Substitutions in a minibinder against a MORN repeat protein

The target was a MORN repeat-containing protein from Marseilleviridae.

Target sequence: MQSTKTLLPDQGDGKIRHQKVKRWKEWDFMGRVRHHKKVERFCDGKRHGNSDVFINGKIDSSTQYVDGEMHGTERVWFESGRLSMVTHYFKGKCHGVHKTFHEDGTIAWETRYVQDKPFDDERFWGLEEGKSSKKQSER

Starting minibinder sequence: MTEQEKENDIELMKEKLPEYITESELELLIELVKEENFDKEKVIEQANRIGGPQAVKVIKFLQ

Computed backbone of the complex, before any changes:
Amino acid sequence: MQSTKTLLPDQGDGKIRHQKVKRWKEWDFMGRVRHHKKVERFCDGKRHGNSDVFINGKIDSSTQYVDGEMHGTERVWFESGRLSMVTHYFKGKCHGVHKTFHEDGTIAWETRYVQDKPFDDERFWGLEEGKSSKKQSER
Amino acid sequence: MTEQEKENDIELMKEKLPEYITESELELLIELVKEENFDKEKVIEQANRIGGPQAVKVIKFLQ
């Protein structure tokens, strides 16, 4: 494993920013090598900005952080480079839209979250509904 | 998918998923991975249902 830490430019606010780059190889069972690269960004010792993972030079995932917590978007890509997943976070909790996609770009799954709980009409609030249009809550 | 790839995936699941799902939910997902007719889309669908986005991310990282 190779790991480097680099101090980032001062922005004039007295905060210390740095990034860490980690690189390592993993071999799958069939002997194919996967070159991993992870770029993490920090402000005053806490994750802040994008945390990016690359596999074989292609972006695999990117996660936004603010003050040490996931905040904003997280994206995951297929090896093809097409979007595989997007999820929104607020102060470390899933909050907003979560989507997954098939390789062909069509939506495979879509849920809205409120503070880590799936939100849908009565389903998100645990209400029972015996109607044909009922939506079921999943944990 | 080879038996070794399944074993590697299961070990990663046991390492990463307990933070997001219960032991019984983890066993459910592991059993799906062990099936001879393993279908990653089925595992992703189940992870969406029980574990939410963080569990799905772990599953999408698997071979």
């Amino acid at each position: 494993m190779q790991s480097t830490k680099t101090l980032l430019p001062d922005q004039g606010d007295g905060k210390i920013r740095h990034q860490k780059v980690k690189r390592w190889k993993e071999w799958d069972f069939m002997g194919r090598v996967r070159h991993h690269k992870k770029v993490e960004r920090f402000c005053d010792g806490k994750r802040h900005g994008n945390s990016d993972v690359f596999i074989n030079g292609k972006i695999d995932s990117s996660t936004q952080y603010v003050d040490g917590e996931m905040h904003g978007t997280e994206r995951v890509w297929f090896e093809s480079g097409r979007l595989s997943m997007v999820t929104h976070y607020f102060k470390g909790k899933c909050h907003g839209v979560h989507k997954t996609f098939h390789e062909d770009g069509t939506i495979a799954w879509e849920t809205r979250y409120v503070q880590d709980k799936p939100f849908d009409d009565e389903r998100f609030w645990g209400l029972e509904e015996g109607k044909s249009s009922k939506k079921q809550s999943e944990r | 998918m080879t038996e070794q790839e399944k074993e590697n995936d299961i070990e990663l699941m046991k390492e990463k998923l307990p933070e997001y799902i219960t032991e019984s939910e983890l066993e459910l997902l592991i059993e799906l991975v062990k099936e001879e007719n393993f279908d990653k889309e089925k595992v992703i669908e189940q992870a969406n249902r029980i574990g939410g986005p963080q569990a799905v991310k772990v599953i999408k990282f698997l071979q």

Every structure and effect reported here came from computational prediction, not from measurement.

The first mutant combined N48S, P53S and Q54N in the binder, and predicted affinity fell sharply. N48, on helix 3, had hydrogen-bonded to target H98 and rested against target W109. On helix 4, P53 had nestled among target T87, C94, H98 and Y113, while Q54 had hydrogen-bonded to target Y89. Smaller side chains may have fallen short of these partners, but the mutant could not be placed reliably on the target.

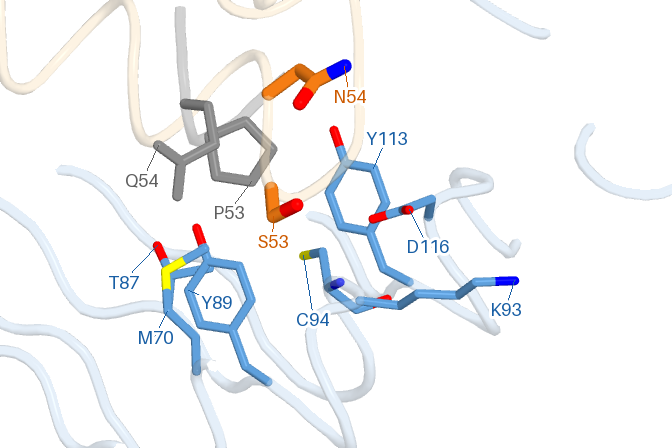
P53S and Q54N are overlaid on the starting pose near target T87, Y89 and Y113, with old side chains gray, new ones orange and target residues blue. In every panel, a dashed line is a polar contact in that particular model; the text counts only contacts that most of the models share.

Pairing N48Q with R49K on helix 3 also lowered predicted affinity greatly, so the starting design was kept. No dependable binding position emerged. R49 had only grazed target W109, which made the lengthening of N48, the partner of target H98, the likelier cause.

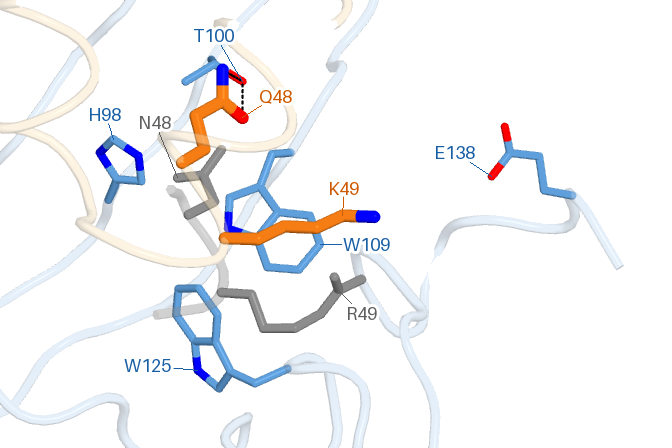
N48Q and R49K are shown with target H98, T100 and W109.

With K60L and F61R on helix 4 and Q63L at the binder's C-terminus, predicted affinity rose. L60 kept the lysine's packing against target S84 and M85, though it gave up the hydrogen bond to S84 and the contact with target T100. R61 exchanged the phenylalanine's packing against target H36 for a salt bridge with target D60, and L63 made no lasting contact. Either the charge pair or a nonpolar partner for the methionine could have helped. This mutant became the best design so far.

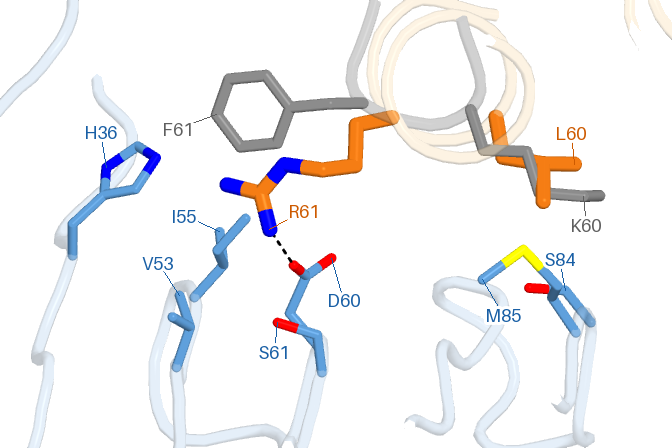
K60L and F61R are shown with target H36, D60, S84 and M85.

Predicted affinity fell when E41F and R61K were added to that design. On helix 3, F41 lay against target F78 and H102, replacing the glutamate's hydrogen bond to H102. K61 still formed the salt bridge with target D60. Aromatic packing may have been a poor exchange for the hydrogen bond, or lysine a weaker partner for aspartate than arginine.

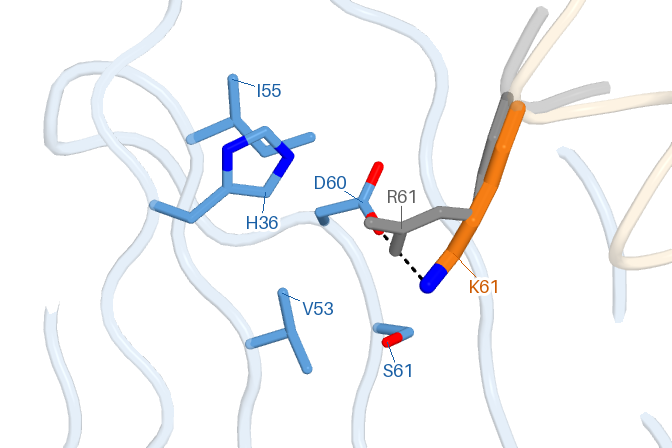
R61K is shown with target I55, D60 and S61.

R49V on helix 3 and V56H on helix 4 together lowered predicted affinity. V49 leaned on target W109, as the arginine had in the best design so far. H56 kept the valine's contact with target M85, reached target T100 and hydrogen-bonded to target S84. Other contacts appeared too, but binder E45 left target W109, and binder K57 stopped packing against target E74 and M85. The bulkier histidine may have made its contacts at its neighbours' expense.

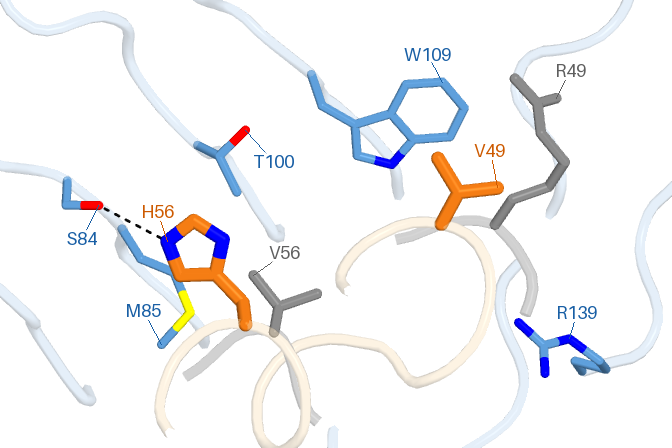
V56H and R49V are shown with target S84, M85, T100 and W109.

The helix 4 pair K57Q and L60Q brought a large fall in predicted affinity. K57 had lain along target E74, V76 and M85 and formed a salt bridge with E74, while L60 had covered target S84 and M85. Glutamine offered neither the lysine's charge nor the leucine's nonpolar surface, a plausible explanation, although the mutant's placement was too uncertain to confirm it.

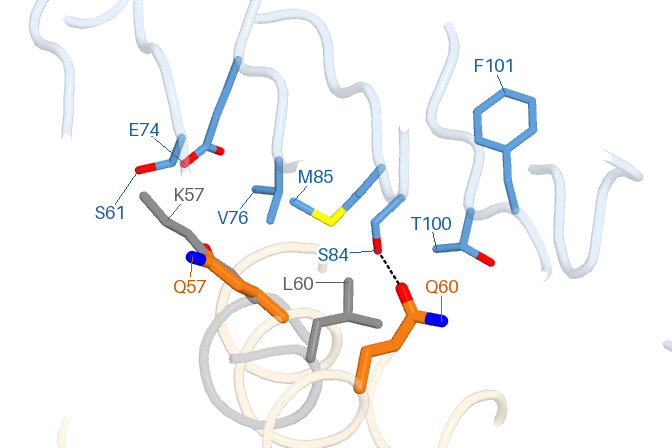
K57Q and L60Q are shown with target E74, V76, S84 and M85.

Q54V with K57L likewise sent predicted affinity far down, and the binding arrangement was unresolved. In the best design so far, Q54 only brushed target M70 and Y89, so suspicion fell mainly on binder position 57. Leucine might have suited target V76 and M85, but it could not pair with the charge of target E74.

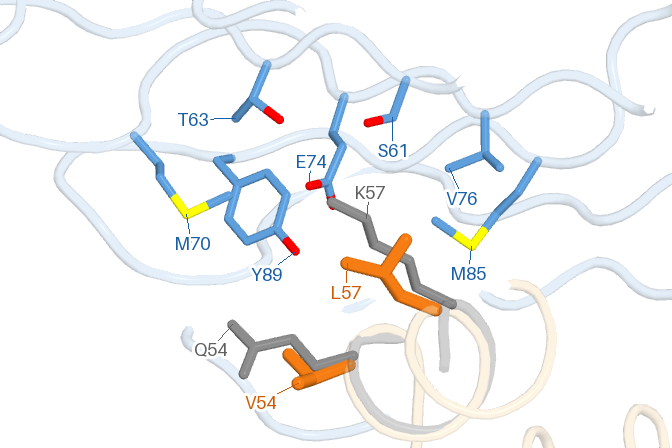
K57L and Q54V are shown with target M70, E74, V76 and Y89.

N48Q and R49K were tried again, now alongside binder L60, R61 and L63, and predicted affinity again dropped steeply. Here N48 had hydrogen-bonded to target H98 and T100, and both N48 and R49 had rested on target W109. The mutant gave no trustworthy complex, suggesting that this patch depended on side-chain shape as well as chemical class.

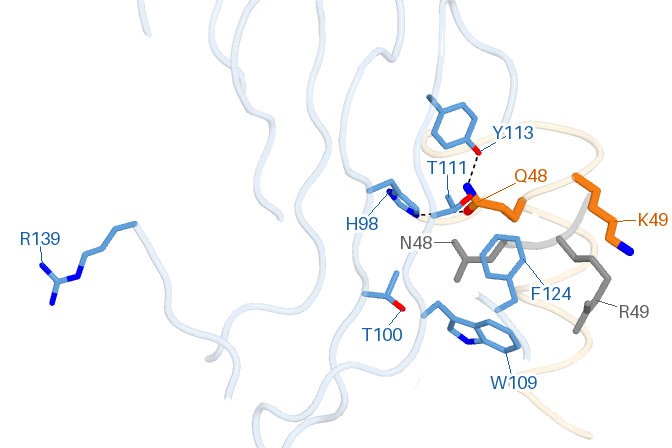
N48Q and R49K are shown with target H98, T100, W109 and Y113.

L28Q on helix 2 and G52N in the loop before helix 4 raised predicted affinity, and both were carried forward. Their own contacts did not explain this: before and after, binder position 28 had no stable target contact and position 52 only skimmed target Y113. Nearby, however, binder G51 gained a backbone hydrogen bond to Y113, and binder Q54 gained a hydrogen bond to target E74. The loop may have settled into a more suitable shape.

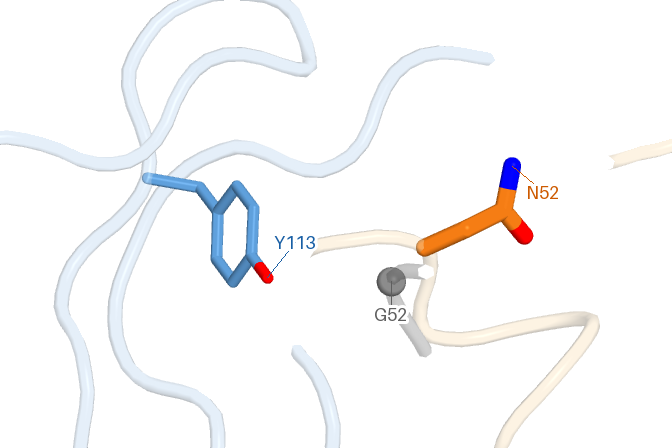
G52N is shown with target Y113.

Predicted affinity fell a long way with Q54R and V56L. Q54 had hydrogen-bonded to target E74 and Y89, whereas R54 made only glancing contact with target M70 and Y89. L56 kept target M85 but lost target H98. Binder K57 also came off M85, and binder L60 off target S84, as though larger side chains had kept helix 4 from seating closely.

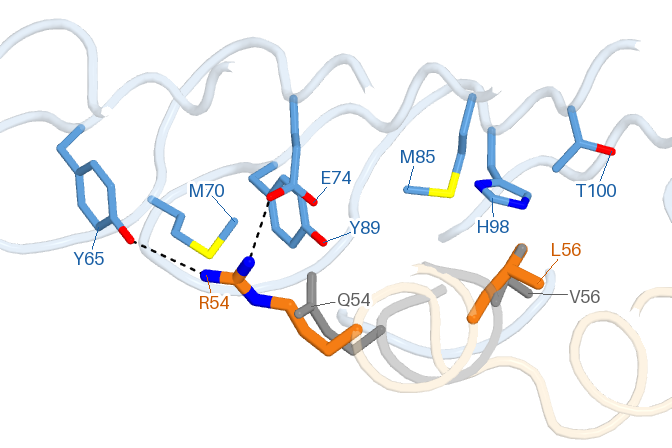
Q54R and V56L are shown with target E74, M85, Y89 and H98.

A mutant carrying N8T on helix 1 with I44H and N48V on helix 3 showed a steep fall in predicted affinity. It could not be positioned with confidence. N8 and I44 had scarcely met target F29 and T100, respectively. The simplest inference was that the valine side chain could not replace the hydrogen bonds from N48 to target H98 and T100.

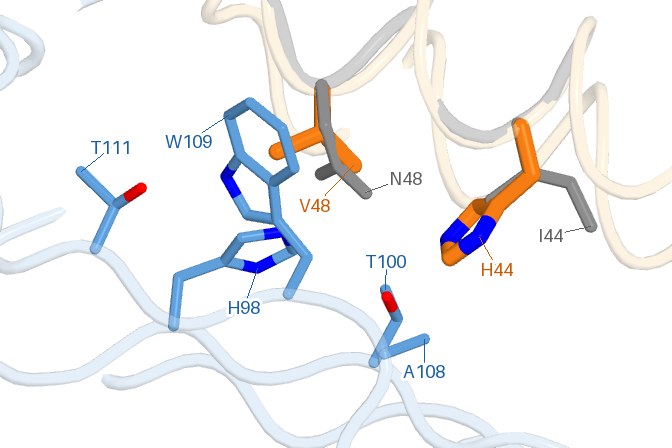
N48V and I44H are overlaid on the earlier pose near target H98, T100 and W109.

E5N and E7K on helix 1, combined with N48Q, lowered predicted affinity greatly. N5 still lay against target F29, and neither residue at binder position 7 engaged the target steadily. Q48 kept target H98 and W109 but lost the hydrogen bond to target T100. Binder R49, V56 and L60 also lost their packing against target W109, M85 and S84, respectively.

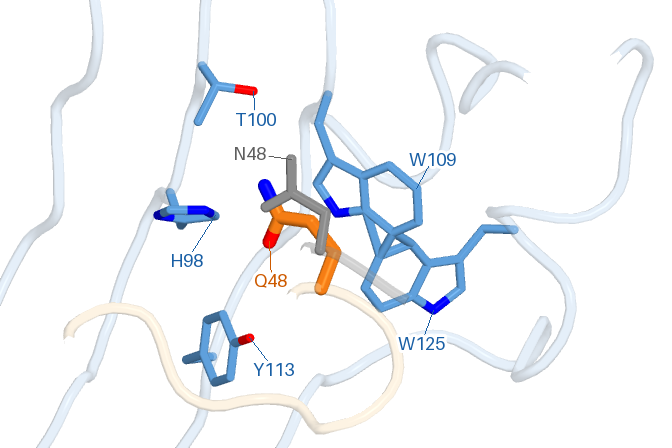
N48Q is shown with target H98, T100 and W109.

When N48Q came with Q4K on helix 1 instead, predicted affinity still fell sharply. K4 only grazed target F29, where Q4 had made no stable contact. Q48 retained the asparagine's hydrogen bonds and packing, yet binder R49 again left target W109 and binder L60 left target S84. N48Q was never tested alone, but the pattern suggested that its extra methylene disturbed the surrounding fit even when the hydrogen bonds survived.

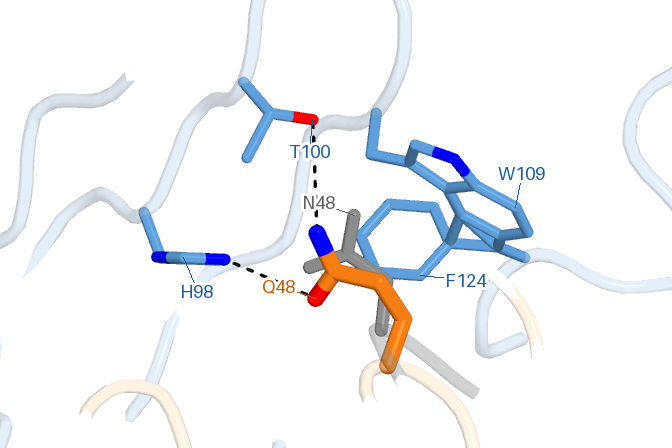
N48Q is shown with target H98, T100, W109 and F124.

E41D and P53L produced a fall in predicted affinity. D41 preserved the hydrogen bond to target H102 and added packing there. L53 stayed against target T87, C94 and H98 but lost Y113. Although binder R61 gained a hydrogen bond to target S61, binder Q54 lost its bonds to target E74 and Y89, and binder V56 left target M85. The compact, rigid proline had probably helped align the start of helix 4.

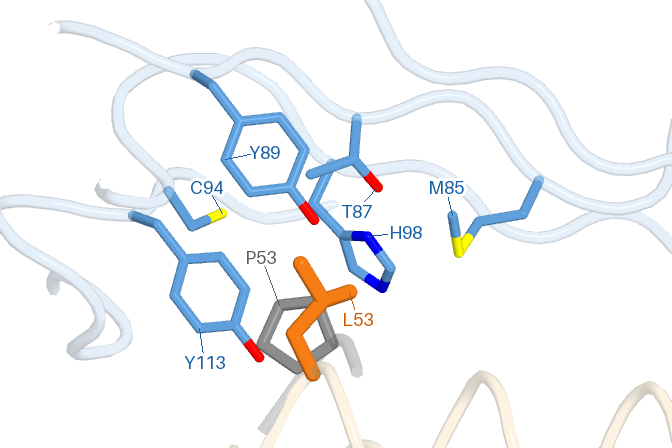
P53L is shown with target T87, C94, H98 and Y113.

With E41T, N48L and P53F together, predicted affinity dropped heavily, and no credible bound structure was obtained. Leucine removed the amide that had bonded to target H98 and T100, phenylalanine may have crowded the proline's site, and threonine may have missed target H102. Their separate effects could not be distinguished.

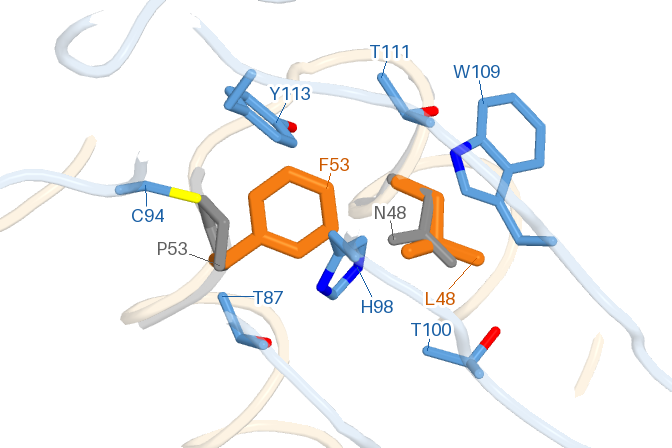
P53F and N48L are overlaid on the earlier pose near target C94, H98, W109 and Y113.

D9L on helix 1 and L60F on helix 4 raised predicted affinity greatly, and this mutant became the best design so far. D9 had had no regular target partner, whereas L9 packed against target F29. Around it, binder M1 reached F29, binder E5 reached target M30, and binder N8 hydrogen-bonded to the F29 backbone. F60 kept target S84 and M85 and extended to target F78 and T100. Both substitutions plausibly buried more nonpolar surface beside an aromatic ring, and neither could take sole credit.

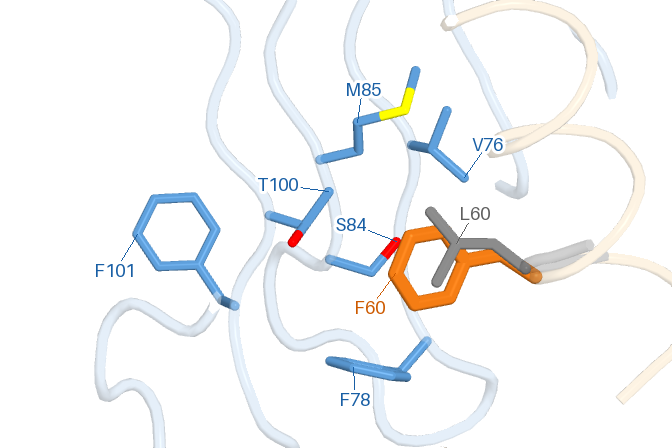
L60F is shown with target F78, S84, M85 and T100.

M1V at the binder's N-terminus, together with P53Y, caused a large fall in predicted affinity. V1 hardly reached target F29, where the methionine had packed. Y53 exchanged target H98 for Y89 and added hydrogen bonds to target Y113 and D116. However, binder Q54 lost its bonds to target E74 and Y89, as it had beside L53, and binder R61 left target I55. The tyrosine's new contacts apparently did not repay these losses.

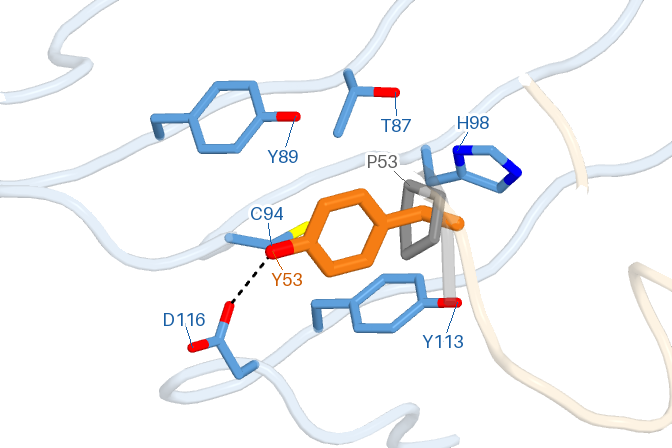
P53Y is shown with target Y89, H98, Y113 and D116.

Predicted affinity fell steeply with E5R and L9D on helix 1. R5 kept target F29 but lost M30, and the restored D9 again held no stable contact. Binder M1 and N8 also came away from F29, and the hydrogen bond to its backbone disappeared. This supported a role for L9 in holding helix 1 against the target loop, although the charge reversal at binder position 5 could have contributed.

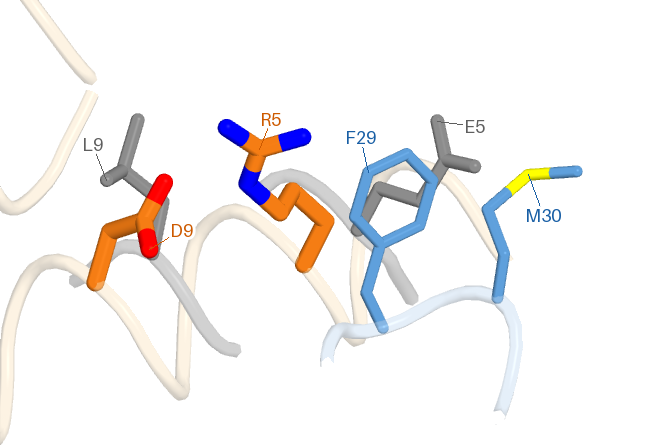
E5R and L9D are shown with target F29 and M30.

The best design overall was the mutant that introduced D9L and L60F. It differed from the start by D9L, L28Q, G52N, K60F, F61R and Q63L, and had far higher predicted affinity and a confidently modelled interface.

Its sequence: MTEQEKENLIELMKEKLPEYITESELEQLIELVKEENFDKEKVIEQANRIGNPQAVKVIFRLL

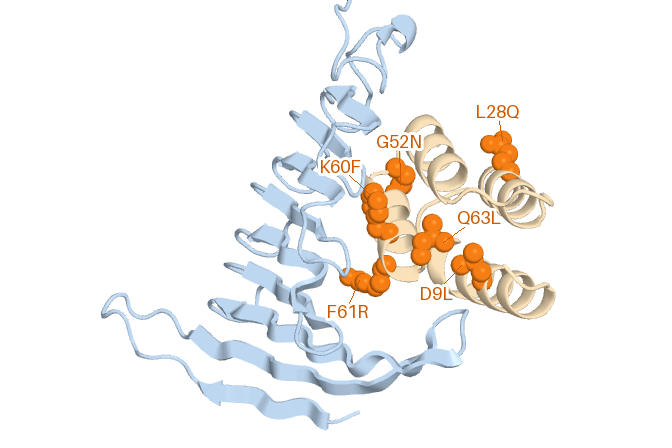
The whole final complex is shown with the target pale blue, the binder pale orange and the side chains that differ from the start as orange spheres.

Against the target's strands, the predictions favored a close fit by binder helices 3 and 4. They favored a short amide, N48, for target H98, T100 and W109; a compact P53 among target T87, C94, H98 and Y113; a hydrogen-bonding Q54 for target E74 and Y89; and a small nonpolar V56 on target M85. Positive side chains at binder 57 and 61 matched target E74 and D60, and an aromatic ring at binder 60 spanned target F78, S84, M85 and T100. Binder E41 bonded to target H102, while binder E45 and R49 lay against target W109. At the target's F29 loop, the predictions favored a hydrophobic residue at binder 9, supported by binder M1, E5, N8 and L12, with binder K16 pairing with nearby target E26.

Because substitutions always came in groups, these preferences remained inferences. The predictions disfavored mutants that replaced binder N48 or P53, enlarged V56, removed the charge of K57 or returned an aspartate to position 9. They also argued against accepting a new contact at one position when its neighbours lost theirs.